# Nanobody design against a DUF6197 family protein

Target, a DUF6197 family protein from Mycobacteroides chelonae (possibly one domain of it): MSEKTVVEILEGGLDYLRKNGWRRGDFGYENPGDTCKAFALGAIYAAGEVPAGNFWGSPINIRSAVHCLNDELPSNAHGSVTYFNDAIAKRRRDVERVFARAIKKAKLDAAESATQTVEAA

Starting nanobody (VHH), numbered sequentially along the chain: QVQLVETGGGLVQAGGSLRLSCVASGGTSSINAVGWFRQAPGKERDFVAGIFWRTGLTYYQDSVKGRFTISRDNAKNTVYLQMNSLKPEDTAVYYCKADVLDTSRPGRWLDVWGRGTLVTVSS

This is the structural model for those sequences.
């Protein structure tokens, strides 16, 4: 089976939050098939259809999706989406906006890579 | 650039305990996560336990849950791995690894490894 792309994972995470709800604290989500409220990182694991887990135990595209979120955080989050989710975000919309920025950036990066590949070929 | 140094490895009897330390230096505010990995002879390097630097949220490989505890001391920029109830199959070189943002270019993330520390568990 083909792996989900970074864009698909980010979009799926946003959709998961919209469908199932947002929370603070632990992941909320643990295993494929769960539909409970999740914090931002739990939603990413849910979208990837993998168990909630450590950063490096995740497939590369899930790790890249986490980095995309980390890159779109305000400076007071210090590059940590888990910290942003639990200590800074006040409403689900705050987390959704980070997802939206990450999706936009990931789409631009994907389009840029495709252009570079064509030019090199 | 972040650098990692492991200490605390050694020889211990089955059932015993060891505490590994991973000291981080350089740009430690750019660390997202720190993990412990181990590599037994002839095997791939496997994840053991991880901790998110800012929140302290932890995660464990199933085979070490209840026996190993990862923790951090931010004042010392140190991550610990407390290993209890050690078994011969825990014998490996233990490495710490950090997921680090390259401060020279936003959005560039790097893996940083320590040099490893040998843990030998005798039966």
């Amino acid at each position: 089976m083909s792996e989900k792309t970074v864009v698909e994972i980010l979009e799926g995470g946003l959709d998961y939050l919209r469908k199932n709800g947002w929370r603070r604290g632990d992941f909320g989500y643990e295993n494929p098939g769960d539909t409970c409220k999740a914090f931002a990182l739990g939603a990413i694991y849910a979208a990837g259809e993998v168990p909630a887990g450590n950063f490096w135990g995740s497939p590369i595209n899930i790790r890249s999706a986490v980095h995309c979120l980390n890159d779109e955080l305000p400076s007071n989050a210090h590059g940590s989406v888990t910290y942003f989710n639990d200590a800074i975000a006040k409403r689900r919309r705050d987390v959704e906006r980070v997802f939206a920025r990450a999706i936009k950036k990931a789409k631009l990066d994907a389009a840029e890579s495709a252009t570079q590949t064509v030019e090199a070929a | 650039q972040v650098q990692l140094v492991e200490t605390g490895g050694g020889l211990v009897q089955a059932g015993g305990s060891l505490r590994l330390s991973c000291v981080a230096s350089g740009g430690t505010s750019s660390i997202n996560a720190v993990g412990w990995f181990r590599q037994a002879p002839g095997k791939e390097r496997d994840f053991v336990a991880g901790i998110f630097w800012r929140t302290g949220l932890t995660y464990y490989q199933d085979s070490v849950k209840g026996r190993f505890t990862i923790s951090r001391d931010n004042a010392k920029n140190t991550v610990y791995l407390q290993m209890n109830s050690l078994k011969p199959e825990d014998t490996a070189v233990y490495y710490c690894k950090a997921d680090v943002l390259d401060t020279s270019r936003p959005g560039r993330w790097l893996d940083v490894w320590g040099r490893g520390t040998l843990v030998t568990v005798s039966s």

All structures and binding outcomes here are computed predictions, unconfirmed by measurement.

## Step 1

If the binder carries N32L/R54Y, is it predicted to bind more strongly?

Result: No, predicted binding weakens, and the starting design remains the incumbent, the best so far. Its N32 (CDR1) grazes target F55 and N70, while its R54 (CDR2) rests against target H78 and S80. Both changes make polar sites greasier, but the variant cannot be placed reliably, so the cause is unclear.

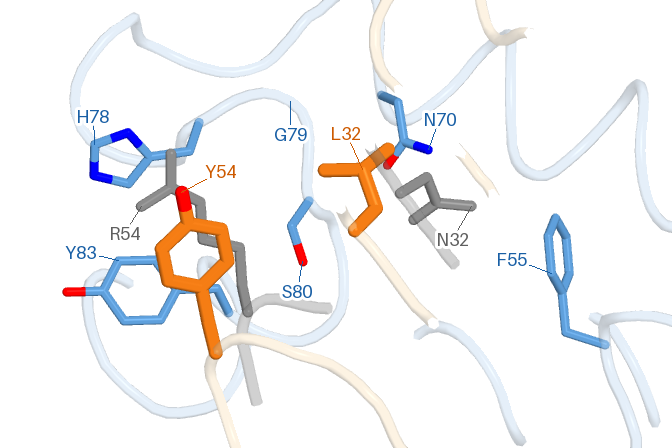
R54Y and N32L near target F55, N70, H78 and S80, with old side chains gray, new ones orange and target residues blue. The close-ups each come from a single predicted structure, whose polar contacts are dashed; a bond that most other predictions lack is treated as absent in the text.

## Step 2

Suppose F52M/L57V is introduced. What happens to predicted binding?

Result: It probably weakens. In the incumbent's CDR2, F52 lies against target L41 and F55, and L57 against target F27 and F39. Trading a ring for a flexible chain and shortening the leucine may underfill this hydrophobic patch, though no dependable pose emerges to check.

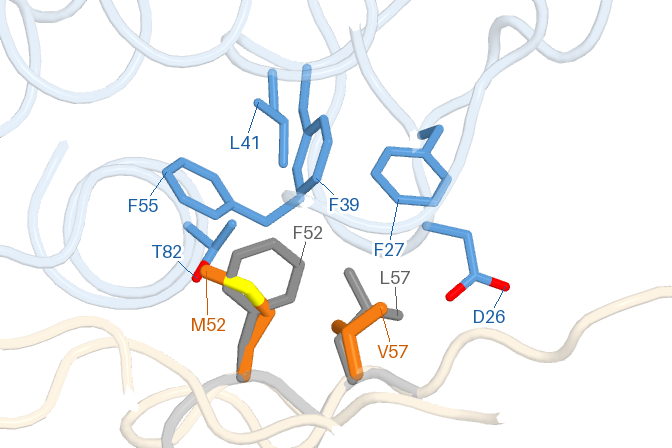
F52M/L57V laid onto the earlier pose, near target F27, F39, L41 and F55.

## Step 3

Rate V34I/L101N for predicted binding: helps, hurts, or neutral?

Result: It helps, and becomes the incumbent. Binder V34 (CDR1) only brushes target W56, whereas I34 hydrogen-bonds to it through the backbone. Binder 101 (CDR3) skims target D71 before and after. Around target W56, binder F47 and F52 gain contact while K97 and D99 lose it. The gain may reflect better seating of that tryptophan, but neither change is tested alone.

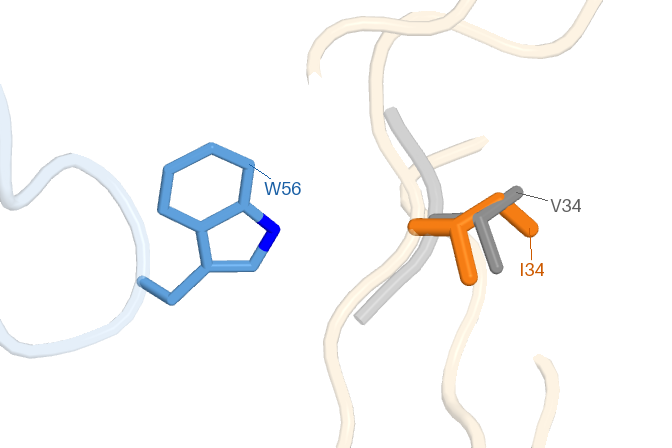
V34I beside target W56.

## Step 4

If the binder carries I51T/D99Y, does the model expect stronger binding?

Result: No, it expects weaker binding. Binder 51 (CDR2) stays at the fringe of target W56. In CDR3, D99 hydrogen-bonds to target H67, whereas Y99 lies against target F55 and W56 and bonds to their backbone. The pose shifts, and binder I34 loses its bond to target W56. The new aromatic contacts apparently do not repay these losses.

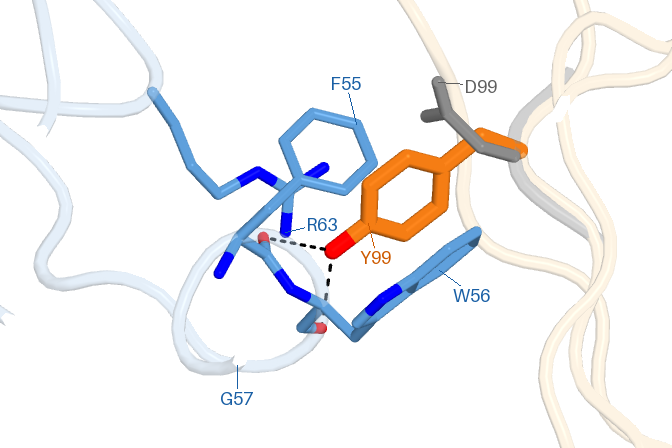
D99Y near target F55, W56 and R63, with the old binder laid onto the new pose.

## Step 5

Suppose G35V/G50R is introduced. How does predicted binding respond?

Result: It probably weakens a great deal. Binder G35 (CDR1) and G50 (CDR2) both lightly touch target W56, and the variant has no trustworthy pose. Lacking side chains, these glycines may leave room that the tryptophan needs.

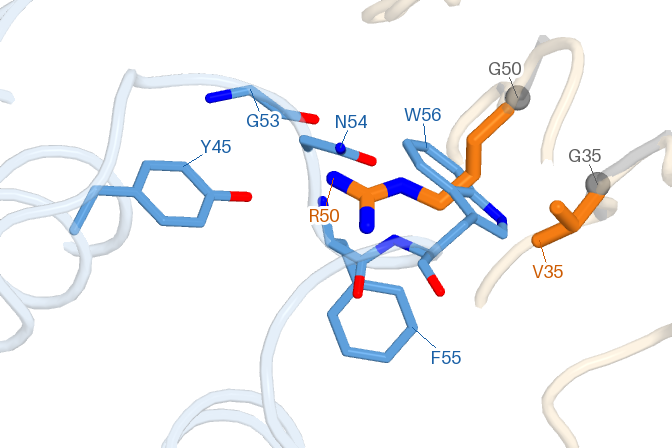
G50R and G35V laid onto the earlier pose, near target N54, F55 and W56.

## Step 6

Rate N32Y/G35R: is it predicted to help, hurt, or be neutral?

Result: It hurts badly. The incumbent's N32 sits at the edge of target F55 and N70, and its G35 beside target W56. Both replacements add bulk, so crowding is plausible, but the model finds no convincing placement.

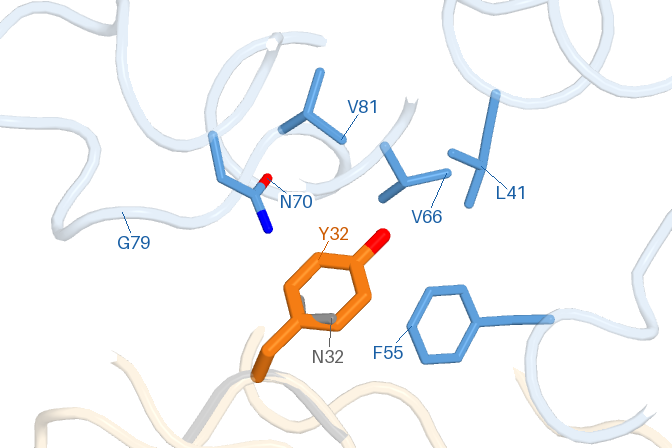
N32Y laid onto the earlier pose, near target F55, V66 and N70.

## Step 7

If the binder carries I51V/G107F, does its predicted grip tighten?

Result: No, it loosens sharply. Binder I51 has only glancing contact with target W56, as does G107 (CDR3) with target D71. Those contacts explain little, and the variant's pose is uncertain. Phenylalanine may deny CDR3 a bend that glycine allows.

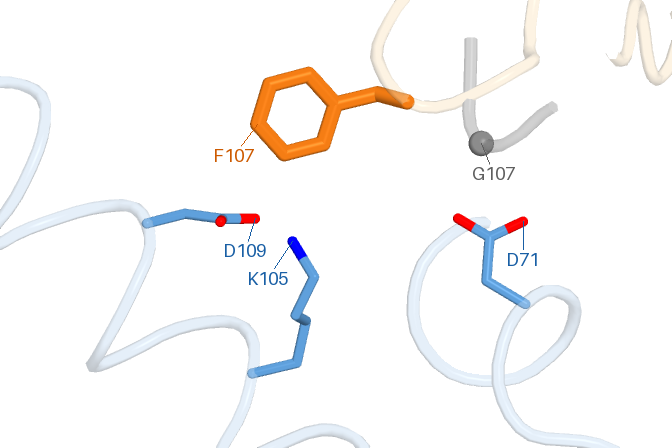
G107F laid onto the earlier pose, near target D71, K105 and D109.

## Step 8

Suppose W109F is introduced. What is expected of binding?

Result: It likely improves greatly, and this variant becomes the incumbent. In CDR3, W109 lies against target H67 and N70 and hydrogen-bonds to target D71. F109 cannot make that bond and instead nestles among target I60, R63, S64 and H67.

The pose shifts. Binder D99 gains a salt bridge to target R63 and binder N101 a hydrogen bond to target H67, although binder I34 loses its bond to target W56. This lone change earns the credit, probably because the smaller ring fits along the helix and brings its neighbours to polar partners.

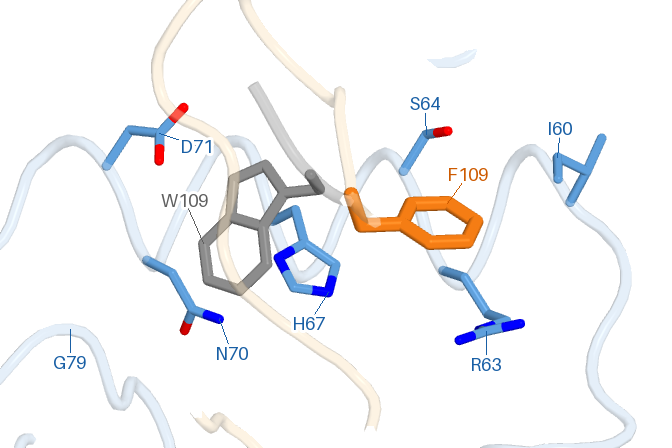
W109F near target I60, R63, S64, H67, N70 and D71.

## Step 9

Rate D99G/R108P by its predicted effect: helps, hurts, or neutral?

Result: It hurts severely. Glycine removes binder D99's carboxylate, which pairs with target R63 and H67. Binder R108 only grazes target H67, but proline could constrain CDR3. Either might be responsible, and no reliable pose settles it.

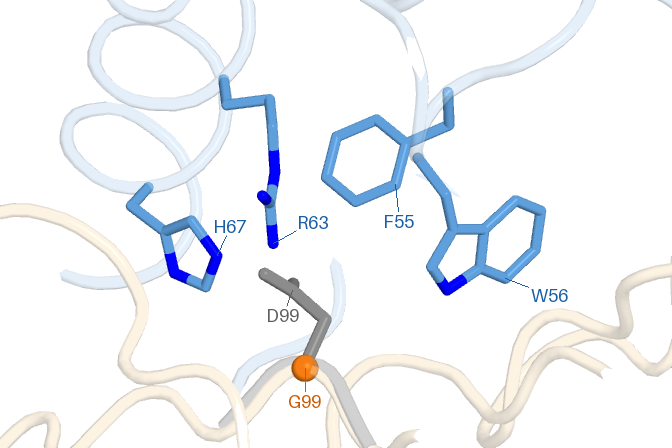
D99G laid onto the earlier pose, near target F55, W56, R63 and H67.

## Step 10

If the binder carries T55H/T103S, is stronger binding predicted?

Result: Yes, and it becomes the incumbent. Binder T55 (CDR2) rests on target T82 and Y83. H55 keeps those contacts and reaches target D86 with a hydrogen bond, a natural pairing for histidine and a carboxylate. Binder 103 (CDR3) stays marginal to target D71, while binder N32 gains a bond to target N70. Histidine seems the likelier contributor, though it is not isolated.

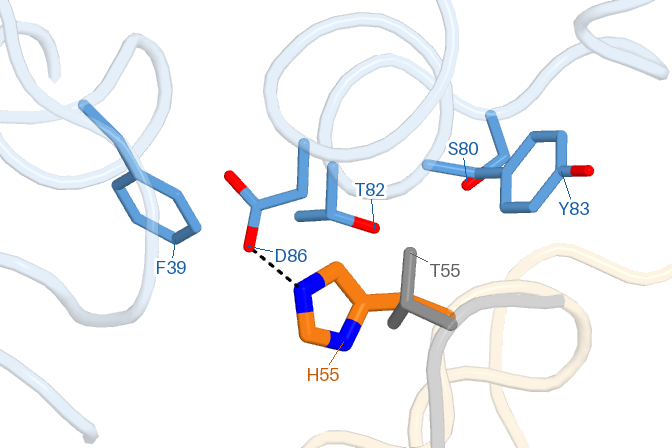
T55H near target T82, Y83 and D86.

## Step 11

Suppose S103R/F109W is introduced. Where does predicted binding go?

Result: It probably falls steeply. Binder 103 goes from brushing target D71 to having no lasting contact. Binder W109 regains its bond to target D71 but gives up F109's contacts with target I60, R63 and S64, and binder N32 lets go of target H67 and N70. The arginine may contribute, but this mirrors step 8, suggesting that the ring's fit matters more than its hydrogen bond.

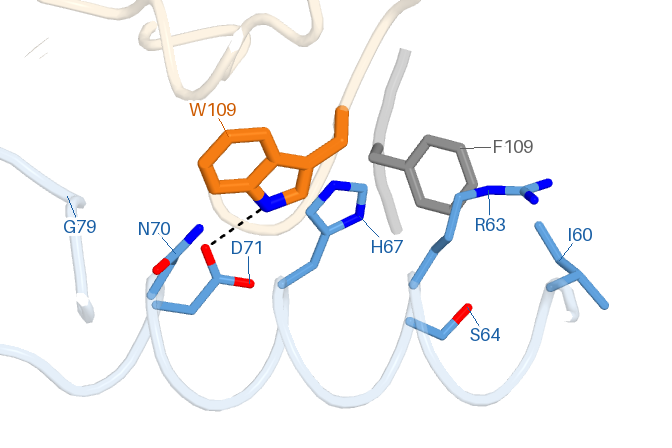
F109W near target I60, R63, S64, H67, N70 and D71.

## Step 12

Rate D99F/P106R in the model: helps, hurts, or neutral?

Result: It hurts predicted binding greatly. Binder F99 touches target F55, I60, R63 and H67 but cannot keep D99's salt bridge or hydrogen bond. In CDR3, P106 leans on target K105 and D109, whereas R106 keeps the latter, forms a salt bridge to target E112 and bonds through its backbone to target S113. The pose shifts, and binder F37 loses target W56. New peripheral bonds seem a poor trade for central ones.

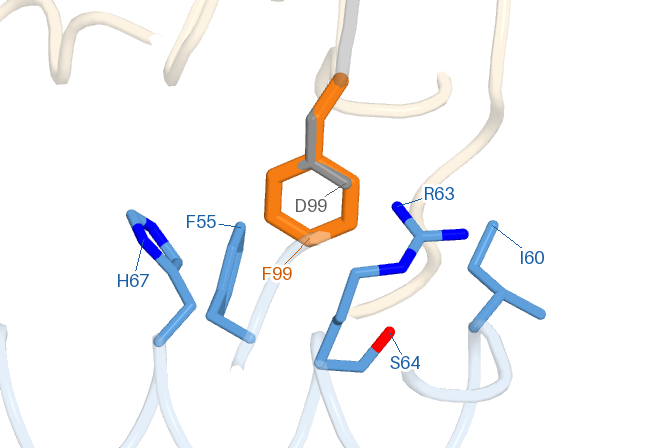
D99F near target F55, I60, R63 and H67, with the old binder laid onto the new pose.

## Step 13

If the binder carries D99V/N101L, should predicted binding strengthen?

Result: No, it weakens drastically, leaving no credible pose. Binder D99 pairs with target R63 and H67, and binder N101 hydrogen-bonds to target H67, N70 and the G79 backbone. Valine and leucine side chains can make none of these bonds, which plausibly explains the loss.

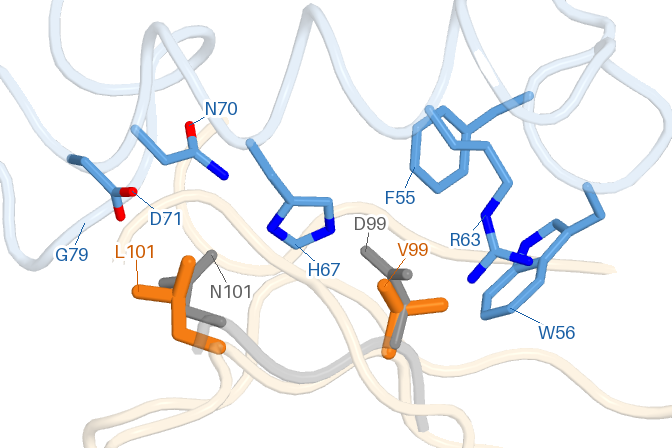
D99V/N101L laid onto the earlier pose, near target R63, H67, N70 and G79.

## Step 14

Suppose I34V/N101L is introduced. What does the model expect for binding?

Result: Probably little change, so the incumbent stays. Binder L101 replaces N101's hydrogen bonds with packing against target N70 and G79. Binder V34 makes a backbone bond to target W56, which I34 now only brushes. Undoing step 3 thus costs little in this setting, and leucine's tolerance here points to D99V as the main problem in step 13.

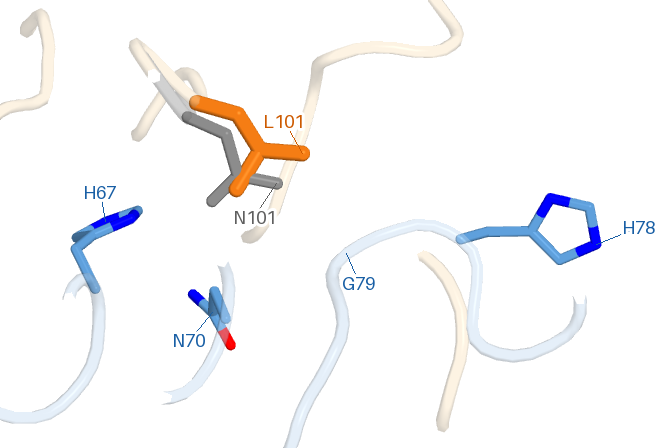
N101L near target H67, N70, H78 and G79.

## Step 15

Rate N32S/G35Y for expected binding: helps, hurts, or neutral?

Result: It hurts heavily, and the binder cannot be positioned with confidence. Serine may be too short to keep binder N32's bond to target N70, and tyrosine at binder 35 may crowd target W56. Every replacement of G35 accompanies a large predicted loss, though always with a second change.

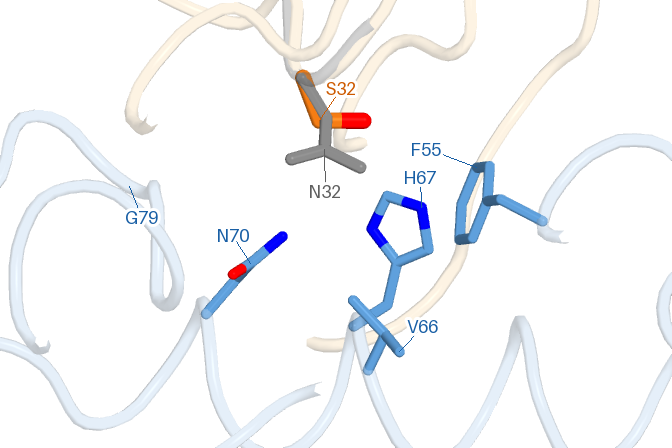
N32S laid onto the earlier pose, near target F55, H67 and N70.

## Step 16

If the binder carries R54Y/Y59W, does predicted binding get stronger?

Result: No, it stays about the same, and the incumbent stands. In CDR2, Y54 covers target H78, S80 and Y83 just as R54 does. Binder W59 keeps Y59's contacts with target F55 and W56 and adds target G53, but loses the hydrogen bond to W56. The tolerance of R54Y hints that N32L drives the loss in step 1, although the surrounding design differs.

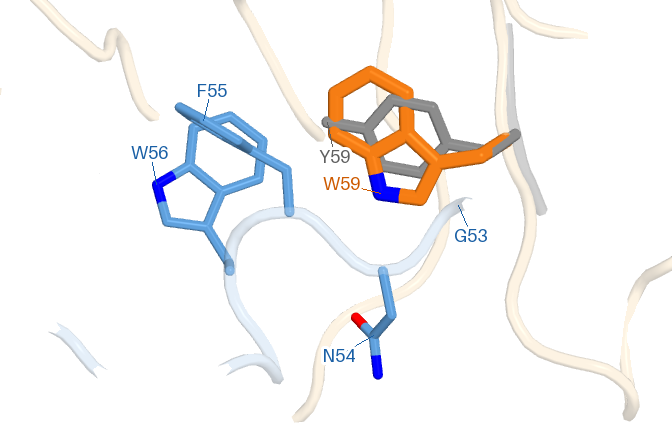
Y59W near target G53, N54, F55 and W56.

## The final design

The best design is the incumbent from step 10, carrying V34I/T55H/L101N/T103S/W109F. It is predicted to bind far better than the start, with a confidently modelled interface.

Final sequence: QVQLVETGGGLVQAGGSLRLSCVASGGTSSINAIGWFRQAPGKERDFVAGIFWRHGLTYYQDSVKGRFTISRDNAKNTVYLQMNSLKPEDTAVYYCKADVNDSSRPGRFLDVWGRGTLVTVSS

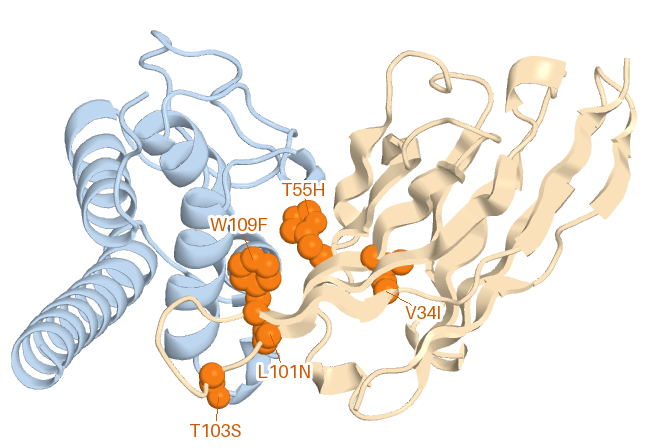
The final complex, with the target pale blue, the binder pale orange and side chains that differ from the start as orange spheres.

## What this target wants

The predictions favor a hydrophobic cradle for target W56, lined by binder A33, F37, F47 and Y59, with glycine kept at binder 35 and 50. They also favor retaining binder F52 and L57 against target F27, F39, L41 and F55.

Along the target helix bearing R63 and H67, the best-supported choice is phenylalanine at binder 109. Aspartate at binder 99 supplies a matching charge and a hydrogen bond, and every variant replacing it fares worse. Asparagine at binder 32 suits target N70, and histidine at binder 55 suits target D86. Binder 34, 54, 59 and 101 appear more forgiving, accepting the alternatives tried in pairs.

The predictions argue against bulk in the space around target W56, tryptophan at binder 109 and loss of the carboxylate at binder 99. More tentatively, since those changes come only in pairs, they disfavor disturbing the CDR3 stretch P106, G107 and R108.